Client: Which part of the target does this nanobody cover? The target is primosomal replication protein N from Burkholderiaceae.

Target sequence: MDSRAGPVVEPRLAESGFDPVNQVRLTGELVGKETLRYTPAGIPILDARLAHRCEVTQAGHRRQVEFDIALSFSGPLAQRADGLRLGQAIDAIGFLAPRRRQSKSLTLHVTRYAAIDPASHEPNSN

Starting nanobody: DVQLVESGGGLVQPGGSLRLSCAASESISSIHAIAWYRQGPGEQRELVAVILSGGSTDYADSVKGRFTISRDNAKNMVYLLMSNLRPEDTAVYYCNRARPGPWGQGTQVTVSS

This is the structural model for those sequences.
Amino acid sequence: MDSRAGPVVEPRLAESGFDPVNQVRLTGELVGKETLRYTPAGIPILDARLAHRCEVTQAGHRRQVEFDIALSFSGPLAQRADGLRLGQAIDAIGFLAPRRRQSKSLTLHVTRYAAIDPASHEPNSN
Amino acid sequence: DVQLVESGGGLVQPGGSLRLSCAASESISSIHAIAWYRQGPGEQRELVAVILSGGSTDYADSVKGRFTISRDNAKNMVYLLMSNLRPEDTAVYYCNRARPGPWGQGTQVTVSS
Repeated sequence: MDSRAGPVVEPRLAESGFDPVNQVRLTGELVGKETLRYTPAGIPILDARLAHRCEVTQAGHRRQVEFDIALSFSGPLAQRADGLRLGQAIDAIGFLAPRRRQSKSLTLHVTRYAAIDPASHEPNSN
Repeated sequence: DVQLVESGGGLVQPGGSLRLSCAASESISSIHAIAWYRQGPGEQRELVAVILSGGSTDYADSVKGRFTISRDNAKNMVYLLMSNLRPEDTAVYYCNRARPGPWGQGTQVTVSS
């Protein structure tokens, strides 16, 4: 009996192994918010800062991760985000980019976010 | 884990000043963000001031211009200087890493009219 290769799966047209992805989701507290500003083209920009803390498992070991990162909101999203208060917990999705072409600092350019209610059903810090 | 202990609260007249202290059990230079929160009677806890490891600060609108957060890395201390105090500043004040809980005992500030 001849052994055949595994299940017949129509491979997606291979885009030669690498489709670039740049999507990041972070939760945290808003720990900085600048004044809403506008580009010369009139696009609203809000610069802010997110403090993130979590515990992850890496190679079977728990690791504490804690950092702050710059956020940038653009367009109608910036106008909505301008209403956020300092200390607001948010769940943000966006892409990372350097602040400037040669900068070591990264900014999360937020494309979606939701305010997280400080709900009572998650008291489990520590 | 780093422990942060609040002190310096008390009774003060409206318009007065008070400085709160936050003593850390370890070097604060490794802590990315430290904040003061407060919780008034029957209210939710709110962040009032934050200082980042790089020295940047920010404040809630309700206290901007009246409160100043600062840090002294050599002493492992963070301070909150409160000026022009108002009765609505009456609260238990907490120093914490900029994250929800766990919370310490806090320090009571009472501004009597």

Consultant: It covers mostly beta strands, where charged side chains surround a few hydrophobic ones. The nanobody's Y37 hydrogen-bonds to target E29, while its H32 and D58 bond to the target backbone at E66 and K33. Its L47 and V50 rest against target L86 and V31. Numbering is sequential along each chain, with no antibody scheme. Every structure and binding outcome we discuss is a computed prediction, with no measurement behind it.

Client: Mutations are all in the nanobody, and each candidate is compared with the working design, the best so far. What does D58K do?

Consultant: The predicted effect is strongly negative. D58, in CDR2, lies against target G32 and L86 and hydrogen-bonds to the K33 backbone. With lysine, no reliable complex emerges. A long, positive side chain probably cannot replace a short hydrogen-bond acceptor so close to the target's main chain.

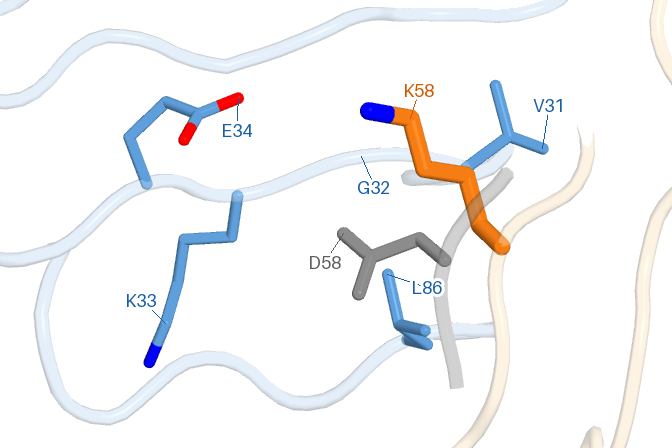
D58K near target V31, G32, K33, E34 and L86, with the old side chain gray, the new one orange and target residues blue. In every panel, a dashed line is a polar contact in that particular model; the text counts only contacts that most of the models share.

Client: And R97H?

Consultant: Predicted binding is about the same. R97, in CDR3, forms a salt bridge with target E66 but sits near the positive target R53. Histidine gives up the bridge and instead touches and hydrogen-bonds to R53. The gain and loss seem to cancel, and R97 stays.

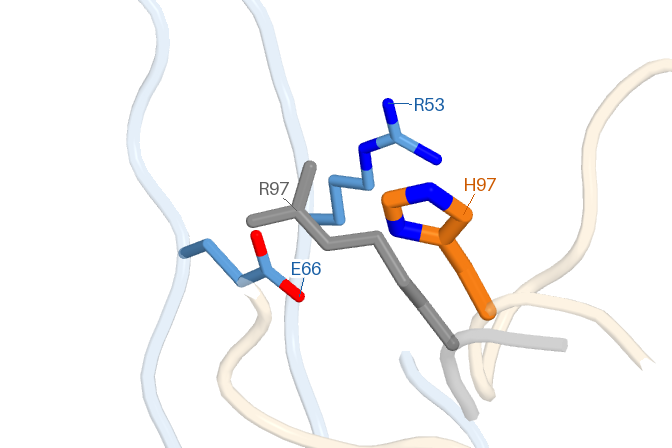
R97H with target R53 and E66.

Client: What about R97L together with P102E?

Consultant: This candidate is predicted to bind far worse. Leucine cannot form the bridge to target E66, and glutamate replaces a CDR3 proline that only brushes target S125 and N126. The placement becomes uncertain, and I cannot separate the two mutations' effects.

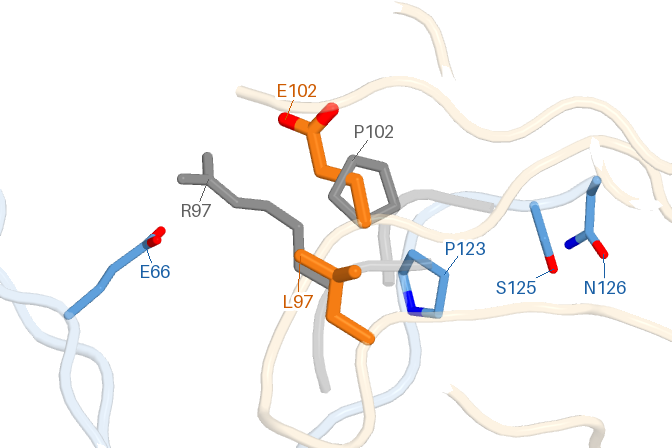
R97L and P102E with target E66, P123, S125 and N126.

Client: How does L52V fare?

Consultant: Its predicted effect is negative. L52, in CDR2, leans on target R49, and the valine version has no dependable docking. The shorter side chain may offer too little support in this starting design.

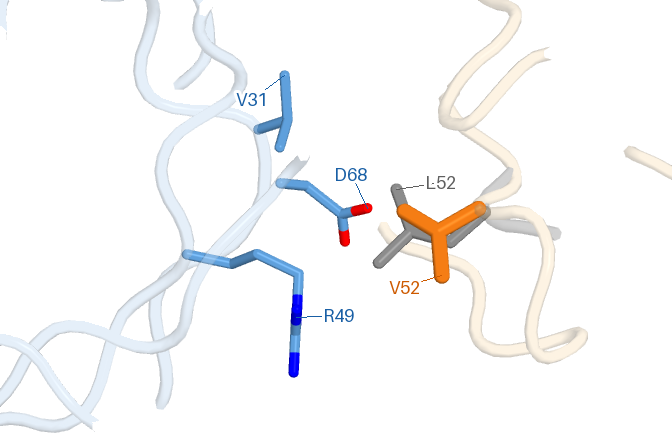
L52V with target V31, R49 and D68.

Client: What happens with R97I?

Consultant: The predicted effect is neutral. Isoleucine rests against target R53, while the neighboring nanobody R99 loses its own contact there. The salt bridge to target E66 therefore looks replaceable, even by nonpolar contact, but nothing is gained.

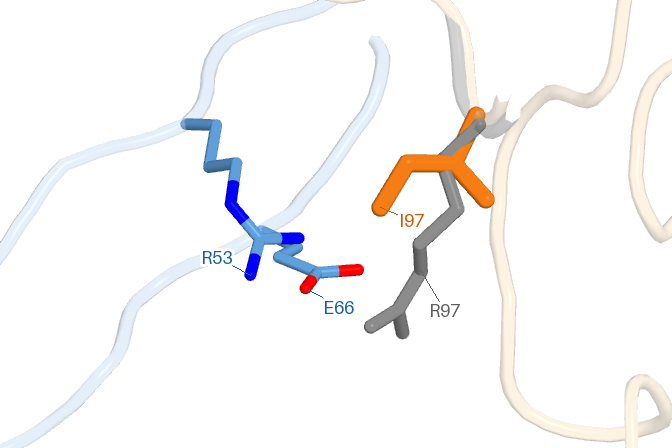
R97I with target R53 and E66.

Client: And R97N?

Consultant: It is predicted to bind worse. The bridge to target E66 goes, and the complex is too uncertain to show a substitute. Asparagine may be too small to engage either E66 or R53 well.

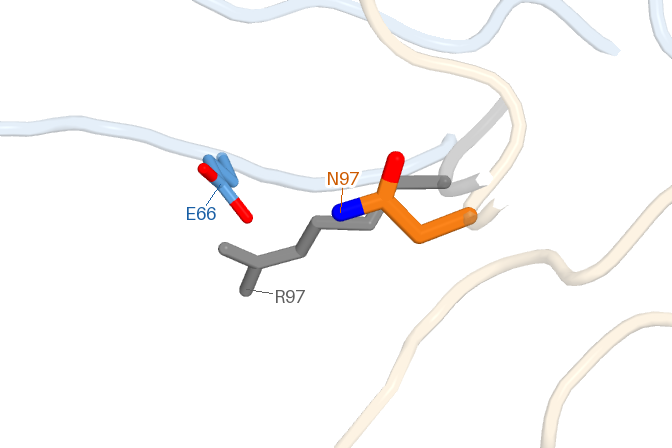
R97N with target E66.

Client: What does L52Y do?

Consultant: Predicted binding is much worse. Leucine's contact with target R49 gives way to an unresolved arrangement. I suspect a rigid aromatic ring is too large for the space beside that arginine.

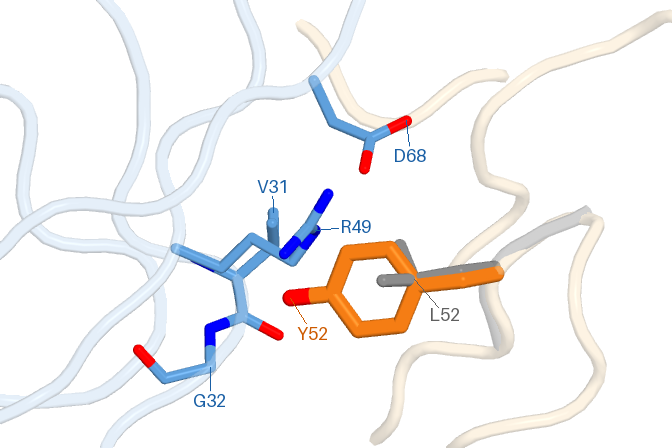
L52Y, laid onto the earlier design's pose, with target V31, G32, R49 and D68.

Client: How about A98P?

Consultant: The predicted effect is positive. This CDR3 alanine only grazes target E29, V31 and A51, whereas proline sits snugly against all three. Its ring plausibly fills a shallow, partly hydrophobic patch, and may also stiffen the loop. A98P joins the working design.

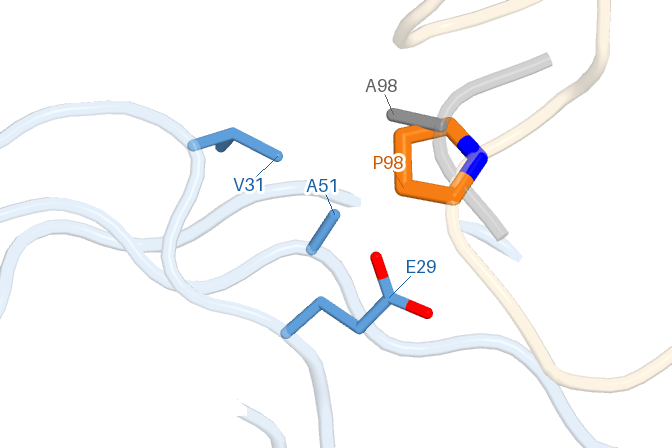
A98P with target E29, V31 and A51.

Client: On that background, what does R97S do?

Consultant: The candidate is predicted to bind worse. Arginine lies along target E66 and pairs with its charge, while serine keeps no consistent contact. Removing the repulsion from target R53 is apparently not enough when nothing takes over the interaction.

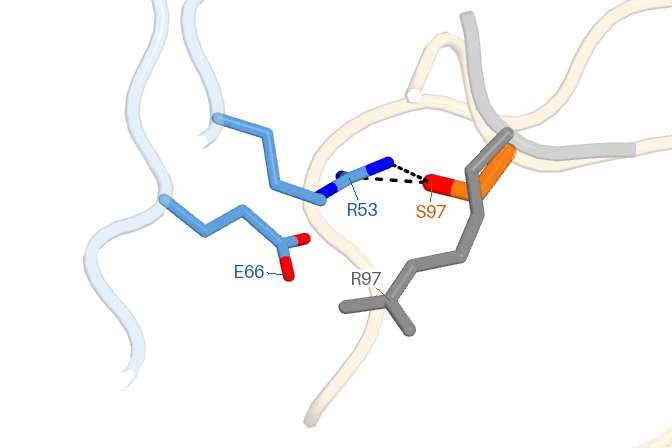
R97S with target R53 and E66.

Client: And P98R?

Consultant: Here the predicted effect is strongly negative. Proline's fit against target E29, V31 and A51 is lost, and no credible binding mode replaces it. Although acidic residues are nearby, the spot seems to suit a compact nonpolar side chain better than a long, charged one.

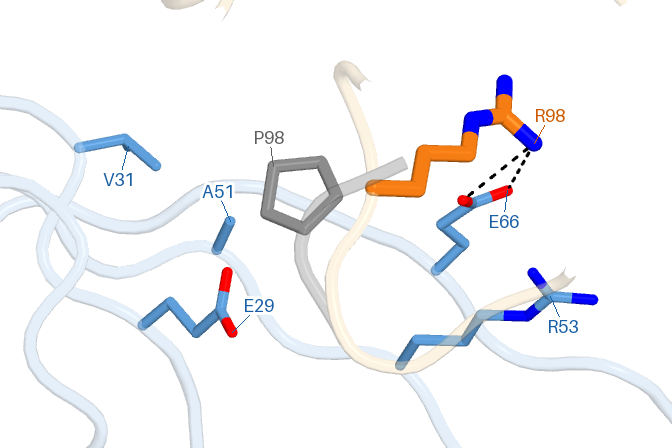
P98R with target E29, V31, A51, R53 and E66.

Client: What about V50Y with D58M?

Consultant: Together they are predicted to bind far worse. In CDR2, V50 touches target V31 and D58 bonds to the K33 backbone. Tyrosine may crowd the first site, and methionine is poorly suited to that hydrogen bond. With no settled complex, either could be responsible.

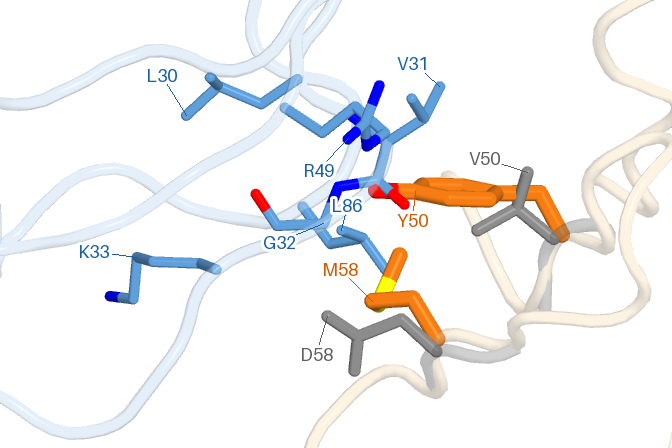
V50Y and D58M, laid onto the earlier design's pose, with target L30, V31, G32, K33, R49 and L86.

Client: How does R97F compare?

Consultant: Its predicted effect is very negative. The bridge to target E66 disappears, and the nanobody cannot be placed reliably. Since histidine and isoleucine are tolerated in the starting design, the larger ring may be at fault, though the contacts do not establish that.

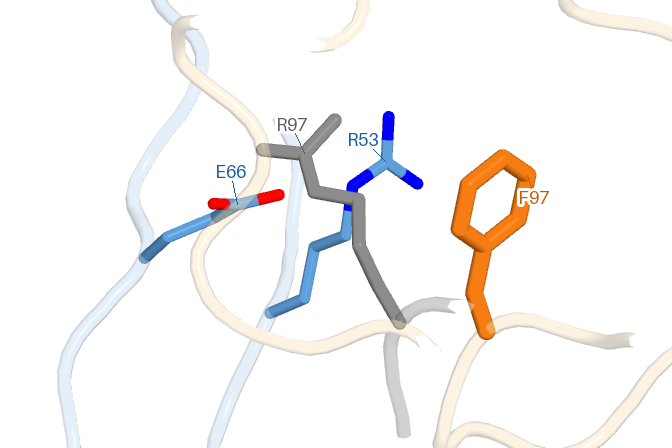
R97F with target R53 and E66.

Client: And P100Y?

Consultant: This one is predicted to bind better. The CDR3 proline has no lasting contact, but tyrosine lies against target R53, and aromatic rings generally pair well with arginine. Nanobody R99 also shifts from R53 toward target G28 and E29, which may ease repulsion. The working design now carries A98P and P100Y.

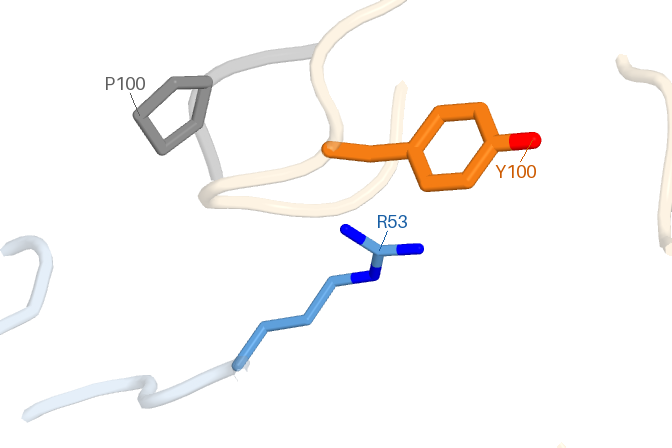
P100Y with target R53, the old binder laid onto the new pose.

Client: What do V50Y and Y59F do together?

Consultant: They have a large negative predicted effect. V50 loses its close fit to target V31, and Y59, a CDR2 residue just skimming target L86, loses its hydroxyl. No trustworthy complex results. Both candidates containing V50Y fare badly, which suggests crowding, but neither isolates it.

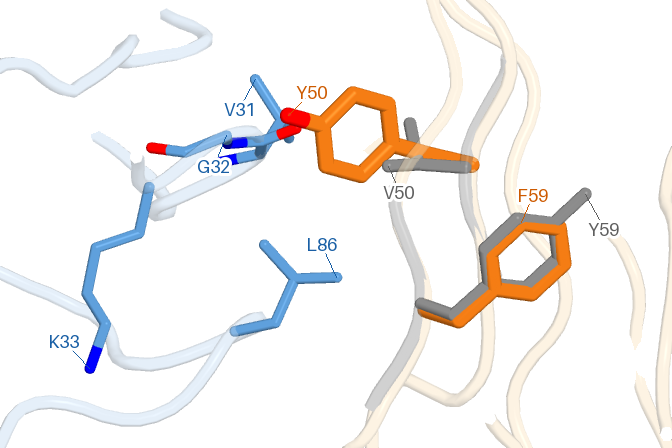
V50Y and Y59F, laid onto the earlier design's pose, with target V31, G32, K33 and L86.

Client: What does L52V do in the current working design?

Consultant: Predicted binding is essentially unchanged. Leucine now makes only glancing contact with target V31, R49 and D68, and valine settles against all three without a net benefit. Perhaps the added CDR3 contacts make this position less critical than at the start. L52 stays.

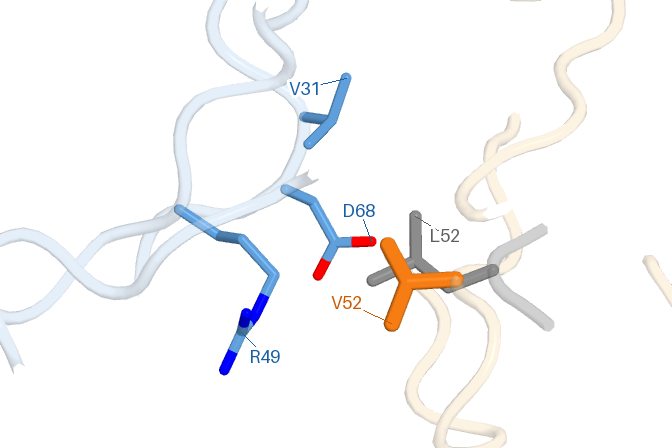
L52V with target V31, R49 and D68.

Client: And D58L with R97F?

Consultant: That pair is predicted to bind much worse. It removes the side chains that bond to the target's K33 backbone and E66, leaving the docking undefined. R97F is already damaging alone, so this says little about D58L.

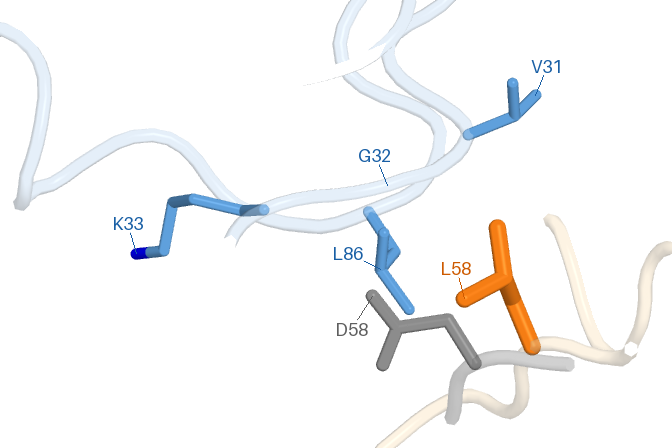
D58L with target V31, G32, K33 and L86.

Client: How about L52M with R97E?

Consultant: The predicted effect is sharply negative. Methionine makes fuller contact than leucine with target V31, R49 and D68. Glutamate forms a salt bridge with target R53 but now faces the like charge of E66. That repulsion could be costly, although the contacts alone do not explain so large a drop or say which mutation causes it.

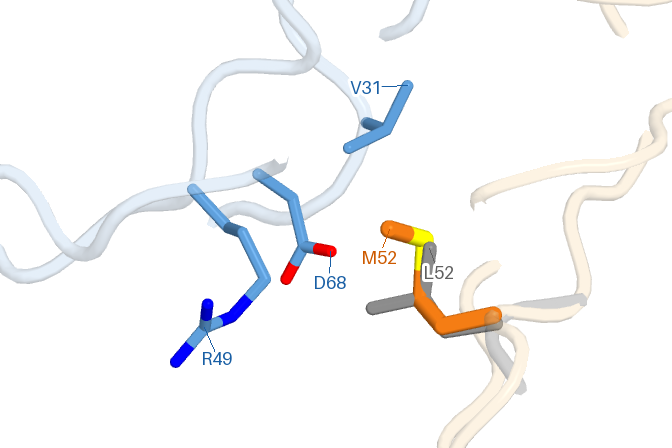
L52M with target V31, R49 and D68.

Client: What does D58N do?

Consultant: It makes no real difference to predicted binding. Asparagine keeps the contact with target G32, trades L86 for V31, and hydrogen-bonds to the backbone of V31 in place of K33. A short polar group able to bond to this strand seems to matter more than negative charge. D58 is retained.

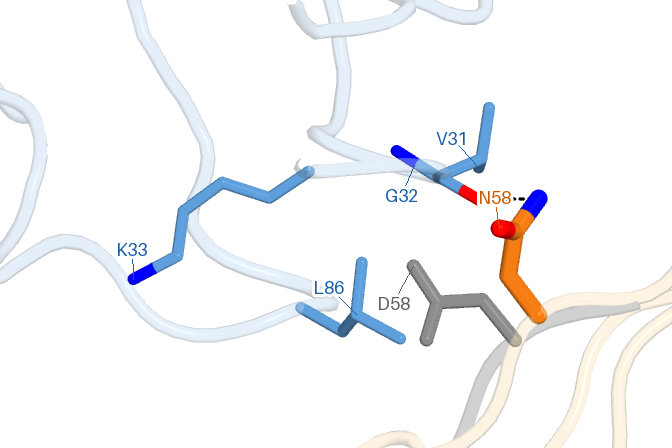
D58N with target V31, G32, K33 and L86.

Client: And L52V with G101R?

Consultant: This candidate is predicted to bind better. Valine sits against target R49 and D68, which leucine only brushes. In CDR3, arginine replaces a glycine with no regular contact and forms a salt bridge with target E122, in a loop near the C-terminus. Because L52V alone is neutral on this background, G101R probably supplies the gain, though the two could cooperate. Both are carried forward.

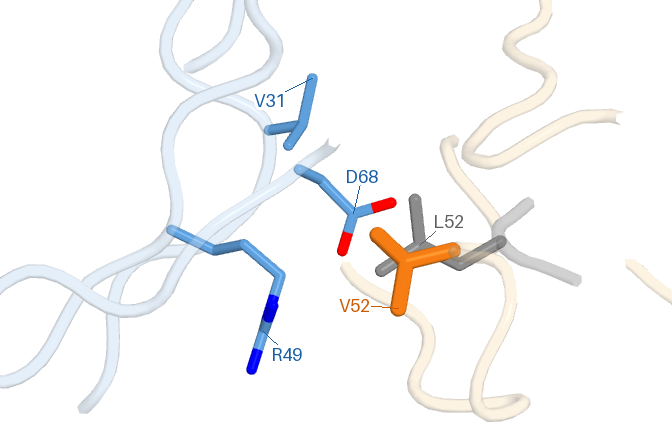
L52V with target V31, R49 and D68.

Client: Which design is best overall?

Consultant: The one with L52V, A98P, P100Y and G101R. It is predicted to bind far better than the start, with a confidently modelled interface.

Final nanobody: DVQLVESGGGLVQPGGSLRLSCAASESISSIHAIAWYRQGPGEQRELVAVIVSGGSTDYADSVKGRFTISRDNAKNMVYLLMSNLRPEDTAVYYCNRPRYRPWGQGTQVTVSS

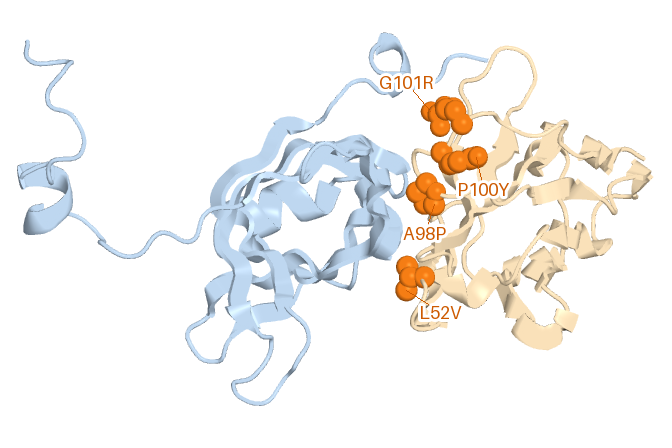
The whole final complex, with the target pale blue, the binder pale orange and side chains that differ from the start as orange spheres.

Client: So what does this target want from a binder?

Consultant: The predictions favor a close-fitting core with CDR3 contacts added around it. Nanobody H32, Y37 and L47 keep their contacts with target E66, E29 and L86, though no candidate varies them. Position 58 favors a short polar residue, aspartate or asparagine, that bonds to the target backbone. Compact nonpolar residues suit positions 50 and 98, valine against target V31 and proline against E29, V31 and A51. Position 52 takes leucine or, once CDR3 is improved, valine.

At 97, the predictions favor a side chain that engages target E66 or R53: arginine, or in the starting design histidine or isoleucine. R99 ends up against target E29 and R53. Tyrosine at 100 suits target R53, and arginine at 101 reaches target E122.

They disfavor lysine at 58, arginine at 98, tyrosine at 52, and serine, asparagine or phenylalanine at 97. Tyrosine at 50 and glutamate at 97 also look risky, though each appears only alongside another mutation.